# Nanobody variants against Bacillota NrdI

The nanobody covered a largely acidic surface of the Bacillota protein NrdI, where two helices and their neighbouring loops carried exposed isoleucine and phenylalanine side chains among the charges. All structures and binding outcomes here were predicted by a computer model that scores interfaces, and none was measured.

Target sequence: MKIYYASRMGKVEKLAKMVSEEAIKIETADLEVNEDFVLFTYTDGHGIVPAIVEEFLKNTHAHLKGVVVSGSMERHADTYCFAGDIIAKEYNVPCLYKVDGAGTQEDVTAIQELLSK

Starting nanobody: EVQLVESGGGLVQAGGSLRLFCAASGFTFSTYHMAWLRQAPGKRREWVAYITYRGITLYADSVRDRFTISRDNAKNTVSLQMNSLKPEDTAIYFCAAAERQSGKTSSPPPPKWHWGQGTQVTVSS

Co-folded model of the target and the binder:
């Protein structure tokens, strides 16, 4: 399963690369996607889907199979990982995993097991 | 310039229902995310319900299946239907709005939320 990720502070990048060295950063919204993928994303502000992710998914959602989302339990507990739930509802895909910050090795192992199925 | 005016608050018995309204003006309503927040006495303001500019809804766990957020882009209103009310729902309820940002830039600033003045909801036991 291919992984595409958006990262602002490097936390999602660290997580995605620990899950798969081949994870691809979304540097622009115009990136072409020709194969099924899982999205790794952060939550922007108070639960908002990051703008680059929203634009990226307009052209790629036909290949989207699920989302892994990072949030901050300390700073945004009430809107924790809302971006993942929004994407899941909009494109009818599962929100596969929610992670606090960059996550732990336990999170990495759990995500790898989910993606191997 | 962004104007948000809440209405429909009041006193209601536990188990009852209430519908809040938010009239919006001074911006292009259809391009804004909308939300309801609440602040109980002595507590932090908390997010209650969220509706994207495209109509996707999310709810805090404490109100899931009891509250329904909806928007009417023709009337520039957002509403919150509150059913099965509990004393712990007593709070000032705020309408909030944030403009959808373009995703063409790689690092847009976080969205800015605007709030109304709020409307009091009191649920008696």
């Amino acid at each position: 399963m291919k992984i595409y990720y958006a990262s602002r502070m490097g936390k999602v990048e660290k997580l995605a690369k620990m899950v798969s060295e081949e994870a691809i950063k979304i540097e622009t919204a115009d990136l072409e996607v020709n194969e099924d993928f899982v999205l790794f994303t952060y939550t922007d502000g108070h639960g908002i889907v990051p703008a680059i992710v929203e634009e990226f998914l307009k052209n790629t959602h036909a290949h989207l199979k699920g989302v892994v989302v990072s949030g901050s339990m300390e700073r945004h507990a009430d809107t924790y990982c809302f971006a993942g739930d929004i994407i899941a509802k909009e494109y009818n895909v599962p929100c596969l995993y929610k992670v606090d910050g960059a996550g732990t090795q336990e999170d990495v192992t759990a995500i790898q097991e989910l993606l191997s199925k | 310039e962004v104007q948000l005016v809440e209405s429909g608050g009041g006193l209601v018995q536990a188990g009852g229902s209430l519908r809040l309204f938010c009239a919006a003006s001074g911006f292009t309503f259809s391009t804004y995310h909308m939300a309801w927040l609440r602040q109980a006495p002595g507590k932090r303001r908390e997010w209650v319900a969220y509706i994207t500019y495209r109509g996707i809804t999310l709810y805090a766990d404490s109100v899931r299946d009891r509250f329904t957020i909806s928007r009417d882009n023709a009337k520039n209103t957002v509403s919150l239907q509150m059913n099965s009310l509990k004393p712990e729902d007593t709070a000032i309820y705020f309408c909030a709005a944030a403009e959808r940002q373009s995703g063409k830039t790689s690092s847009p600033p976080p969205p800015k939320w605007h709030w109304g003045q709020g409307t009091q909801v009191t649920v008696s036991s």

Residues are numbered sequentially along each chain, not by an antibody scheme. At the start, the binder's CDR2 lay against target F82, D85, I86, K89 and E90, and its framework residue W47 rested on target H46, D78 and T79. CDR3 reached target D44, I48, E54 and E55. Each variant was made from, and compared with, the best design so far, called the baseline.

1. The edits I56L, L58F and G103D were together predicted to be deleterious. In CDR2, binder I56 had rested on target I86, K89 and E90, and binder L58 on target F82, D85 and I86. The variant could not be placed reliably, so crowding by the phenylalanine, or repulsion between the new aspartate and target E55, remained conjecture.

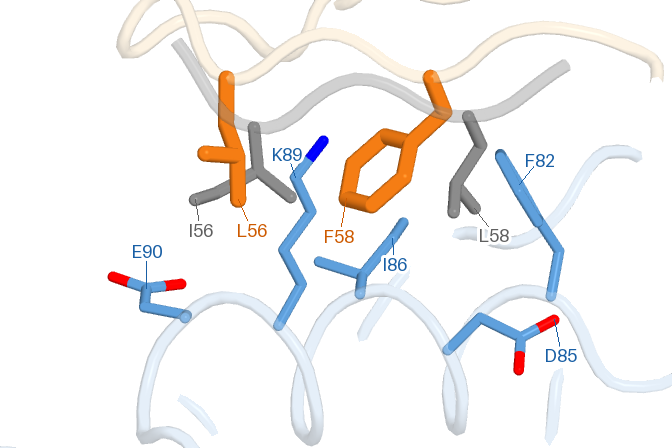
Binder edits L58F and I56L near target F82, I86 and K89, with old side chains gray, new ones orange and target residues blue. In every panel, a dashed line is a polar contact in that particular model; the text follows the consensus of the predictions, so the two can differ.

2. L58G with K112S was inferior by the score, and no dependable binding geometry emerged. Binder K112 had made no lasting target contact, whereas glycine removed the leucine that covered target F82 and I86. Lost hydrophobic packing was the likelier cause, although the edits were not separated.

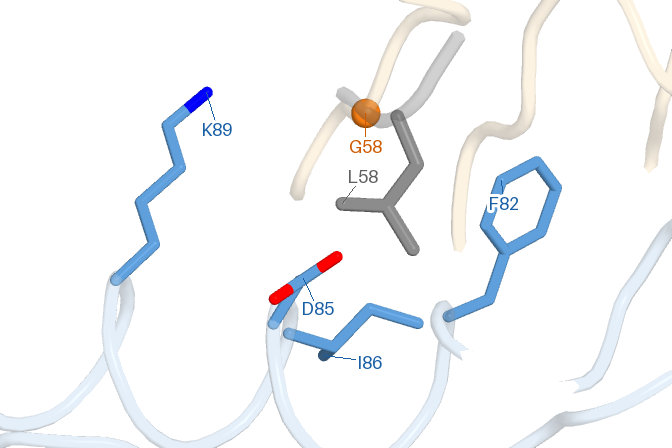
Binder edit L58G beside target F82, D85, I86 and K89.

3. G103A and P108G, both in CDR3, were predicted to be beneficial as a pair and entered the baseline. Binder A103, like the glycine, only grazed target A29, A51, I52 and E55. Binder G108 formed a backbone hydrogen bond to target R8, which the proline had merely brushed. Binder S102 also gained a hydrogen bond to target E55, and binder K104 a salt bridge to target D30, suggesting that the loop had settled differently.

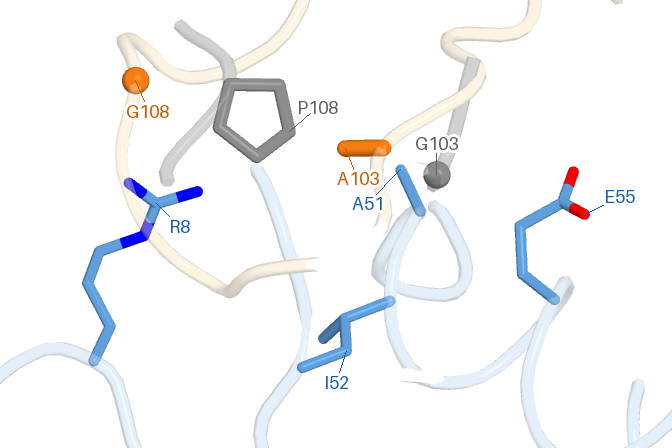
Binder edits G103A and P108G with target R8, A51, I52 and E55.

4. The variant carrying Y50W and P109D scored as inferior. Binder Y50 had lain against target F82 and I86, while the tryptophan met T79 and F82. Binder D109 held no stable contact, and the bond from neighbouring G108 to target R8 disappeared. Either the shifted ring or the disturbed loop could have been responsible.

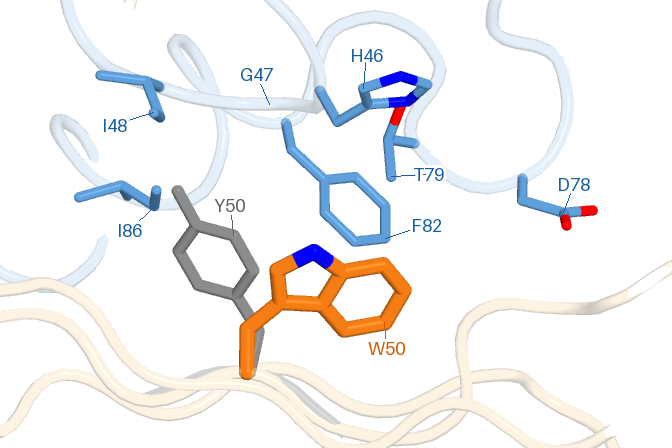
Binder edit Y50W among target I48, T79, F82 and I86.

5. R100Y with Q101R was superior by the score and became the baseline. Binder R100 had formed salt bridges to target E54 and E55, but close to the positive target K58. The tyrosine lay against target A51 and E54 and hydrogen-bonded to E55, while binder R101 only skimmed A51. A neutral ring may have suited this patch of mixed charge better.

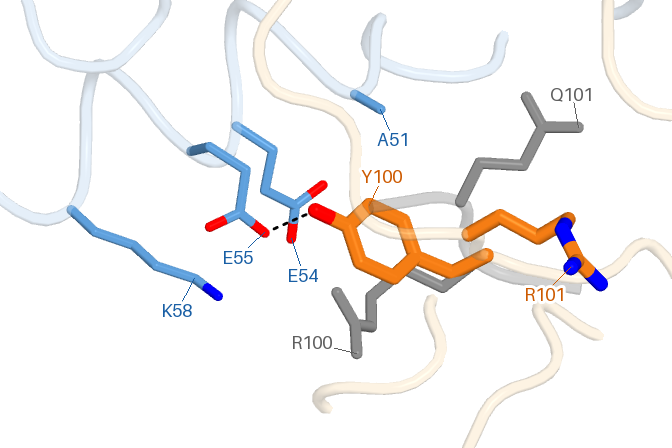
Binder edits R100Y and Q101R beside target A51, E54, E55 and K58.

6. Y50R, T105R and S106A were jointly predicted to be beneficial and were carried forward. Binder R50 kept the tyrosine's contact with target F82, gave up I86 and hydrogen-bonded to the backbone of target H46 and G47, as suits a long side chain rich in donors. Binder R105 stayed peripheral, and A106 lost the backbone bond that the serine had made to target R8. Elsewhere, binder A103 gained a backbone bond to target A51, binder L58 reached target K89 and binder P110 met target D44, while binder H33 and Y53 lost contacts. The new backbone bonds plausibly outweighed the losses.

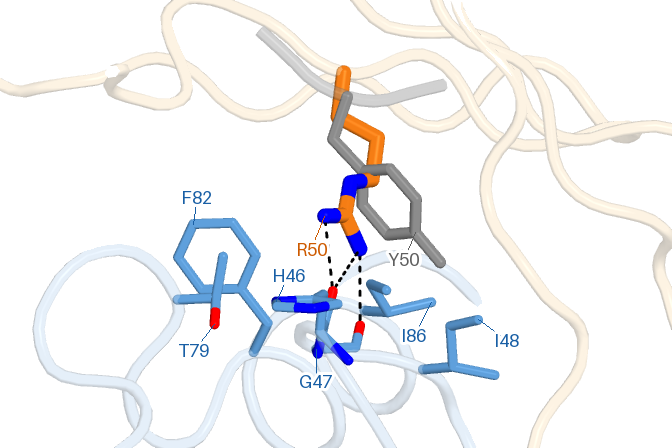
Binder edit Y50R with target H46, G47, F82 and I86.

7. Combining R50L, A98I and W113I was predicted to be strongly deleterious. Binder L50 touched target I48 and I86, but its side chain could not hydrogen-bond to H46 and G47. Binder I98 pressed against target I48, while I113 lost the tryptophan's contact there. Binder A103 also lost its bond to target A51. The new contacts apparently did not compensate.

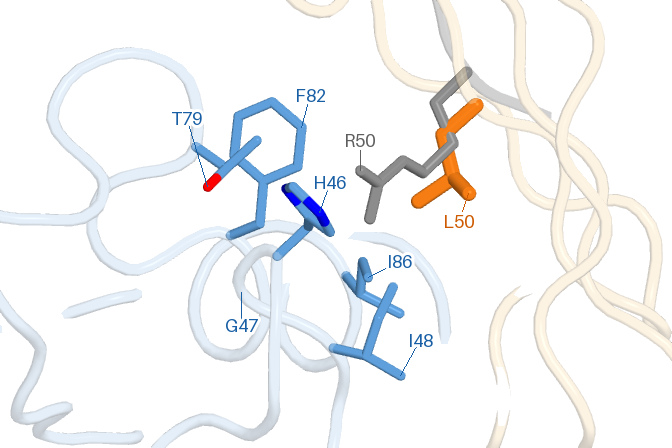
Binder edit R50L near target H46, G47, I48 and I86.

8. By the score, R50S with L58Y was far inferior. The model found no trustworthy placement, leaving only the old contacts as a guide. Serine was probably too short to reach the backbone of target H46 and G47, and tyrosine may have fitted poorly in the leucine's place against target F82 and I86.

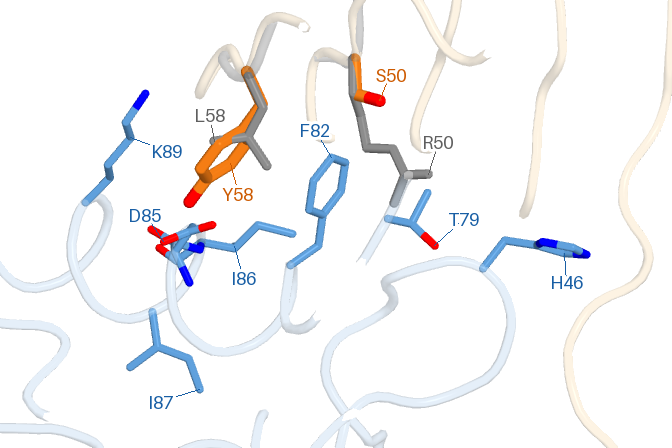
Binder edits L58Y and R50S, laid onto the baseline's pose, near target H46, F82 and I86.

9. L58I and S102E made a variant that was predicted to be deleterious. Binder I58 retained target F82, D85 and I86 but no longer reached K89. Binder S102 had hydrogen-bonded to the side chain and backbone of target E55, whereas the glutamate set a like charge beside it and was probably repelled. The bond between binder A103 and target A51 was lost too.

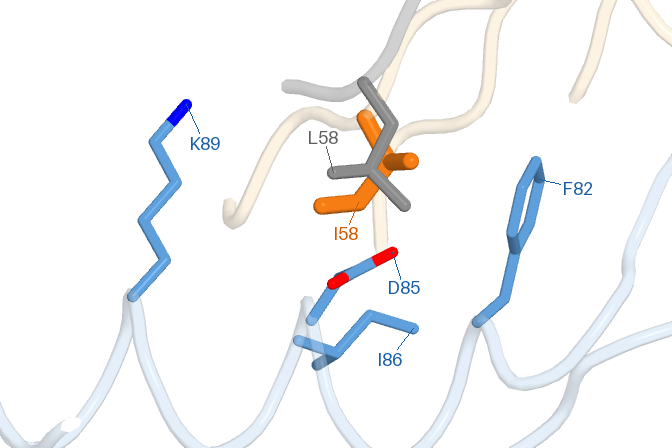
Binder edit L58I against target F82, D85, I86 and K89.

10. A98V with Y100R came out inferior by the score. Binder V98, like the alanine, scarcely met target I48. The restored binder R100 formed a salt bridge to target E54 but again sat near target K58, supporting the idea that the nearby lysine offset the value of that bridge.

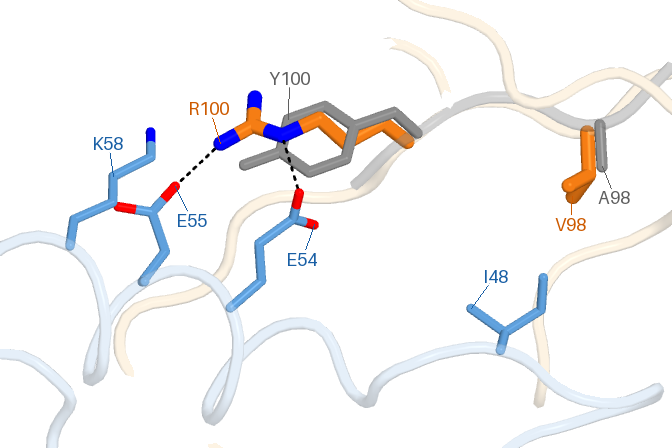
Binder edits Y100R and A98V with target I48, E54, E55 and K58.

11. For A103K with R105Q, the predicted effect was deleterious. Binder K103 leaned on target A51 without the alanine's backbone hydrogen bond, and binder Q105 remained at the margin near target E27 and I52. The long lysine may have prevented the two backbones from approaching closely.

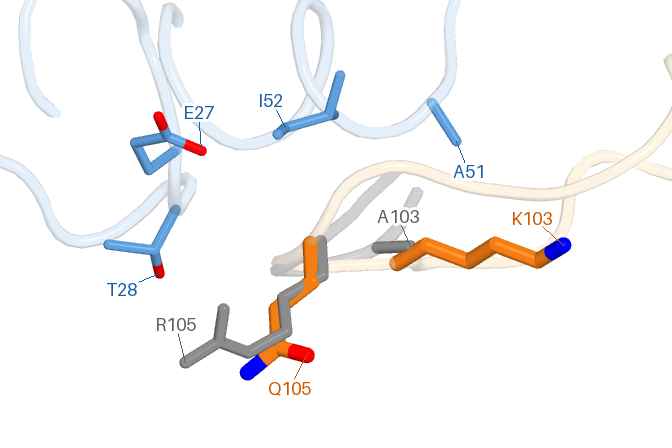
Binder edits A103K and R105Q near target E27, T28, A51 and I52.

12. The score placed T57R with L58I as inferior to the baseline. Binder position 57 kept its bond to target K89, which ran through the binder's backbone. Binder I58 again fell short of K89, while binder A103 lost its bond to target A51 and binder P110 its contact with target G45. Even a change in branching may have altered the fit, though L58I was never tested alone.

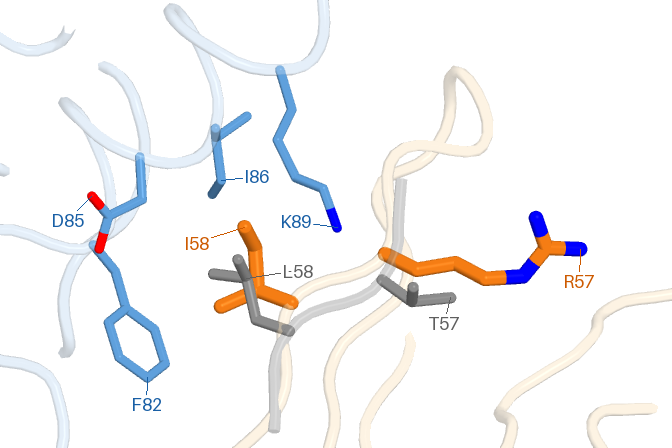
Binder edits L58I and T57R beside target F82, D85, I86 and K89.

13. R54Y, S102N and P110Y together were predicted to be strongly deleterious, and the complex could not be modelled with confidence. The edits replaced the binder residues that had formed a salt bridge to target E90, hydrogen-bonded to E55 and nestled against D44 and G45, respectively. Tyrosine could not supply the arginine's charge, but any of the edits might have contributed.

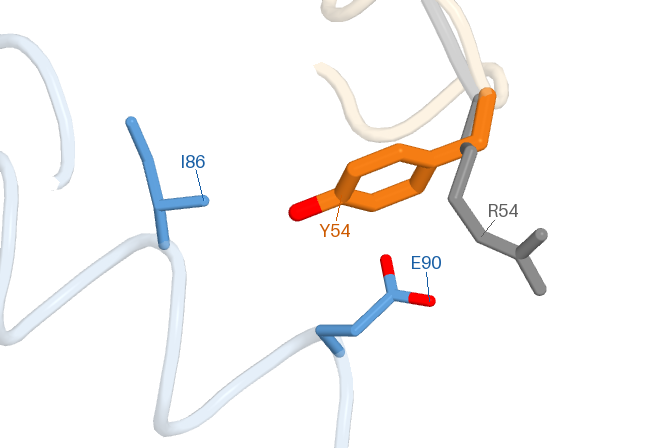
Binder edit R54Y, laid onto the baseline's pose, with target I86 and E90.

14. T57Q with R105W was far inferior by the score. Binder Q57 preserved the backbone bond to target K89, and binder W105 settled on target T28, which the arginine had only grazed. Binder A103 lost its bond to target A51, binder L58 left target K89, and binder R54 approached the like charge of target K58. The bulky ring may have displaced CDR3, although the contacts did not fully explain so large a drop.

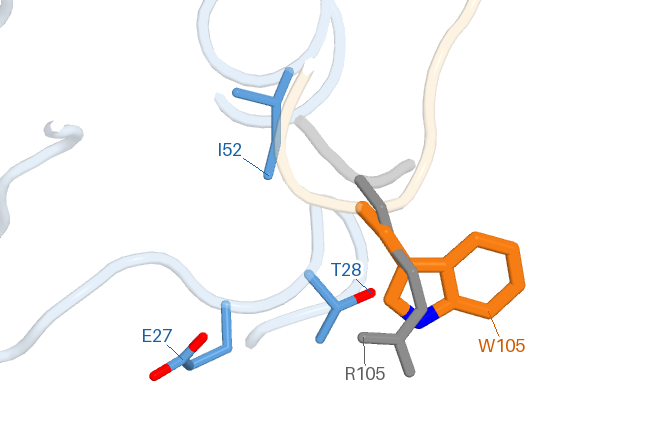
Binder edit R105W near target E27, T28 and I52.

15. A strongly deleterious effect was predicted for R50L, L58F and S102N together. No reliable complex was obtained. Leucine could not reproduce the arginine's bonds to target H46 and G47, and the other edits may have disturbed packing on target F82 and I86 and bonding to target E55.

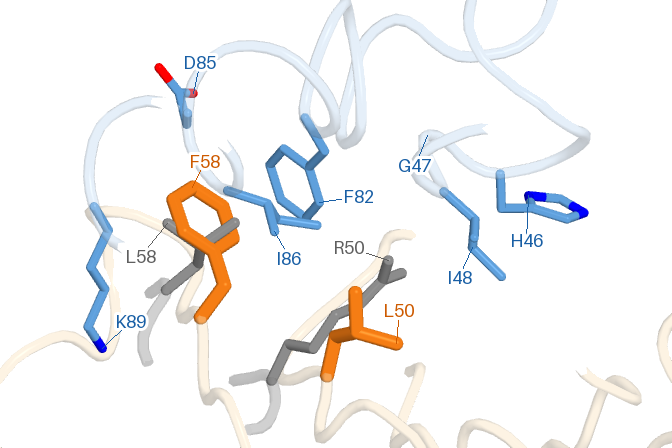
Binder edits L58F and R50L among target H46, G47, F82 and I86.

The best design overall was variant 6, which carried Y50R, R100Y, Q101R, G103A, T105R, S106A and P108G. It was far superior to the start by the score, and its interface was predicted with moderate confidence.

Final nanobody: EVQLVESGGGLVQAGGSLRLFCAASGFTFSTYHMAWLRQAPGKRREWVARITYRGITLYADSVRDRFTISRDNAKNTVSLQMNSLKPEDTAIYFCAAAEYRSAKRASGPPPKWHWGQGTQVTVSS

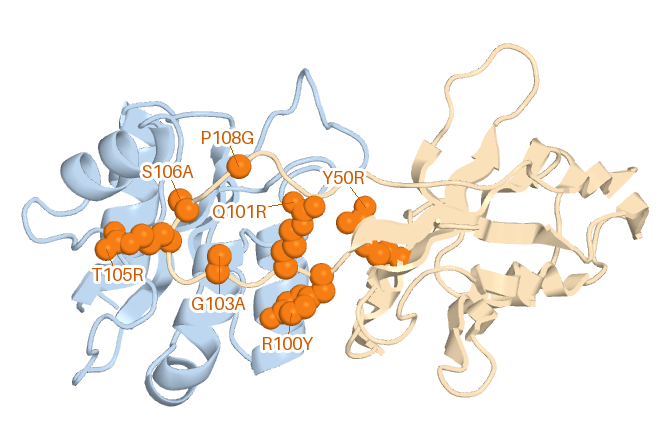
The whole final complex, with the target pale blue, the binder pale orange and side chains that differ from the start as orange spheres.

Against this target, the predictions favored a compact hydrophobic contact surrounded by hydrogen bonds to the target's backbone, though no edit was tested alone. In CDR2, they favored arginine at 50 for the backbone of target H46 and G47, leucine at 58 over target F82, I86 and K89, and retention of arginine at 54 opposite target E90. In CDR3, they favored a neutral aromatic at 100 against target E54, a small hydroxyl side chain at 102 for target E55, and alanine at 103 close to the backbone of target A51. Binder W47, P110, P111 and W113 supplied ring packing on the target's loops. The predictions disfavored variants that replaced binder R50 or L58, placed like charges beside target E55 or K58, or put a long side chain at binder position 103 or a bulky ring at 105.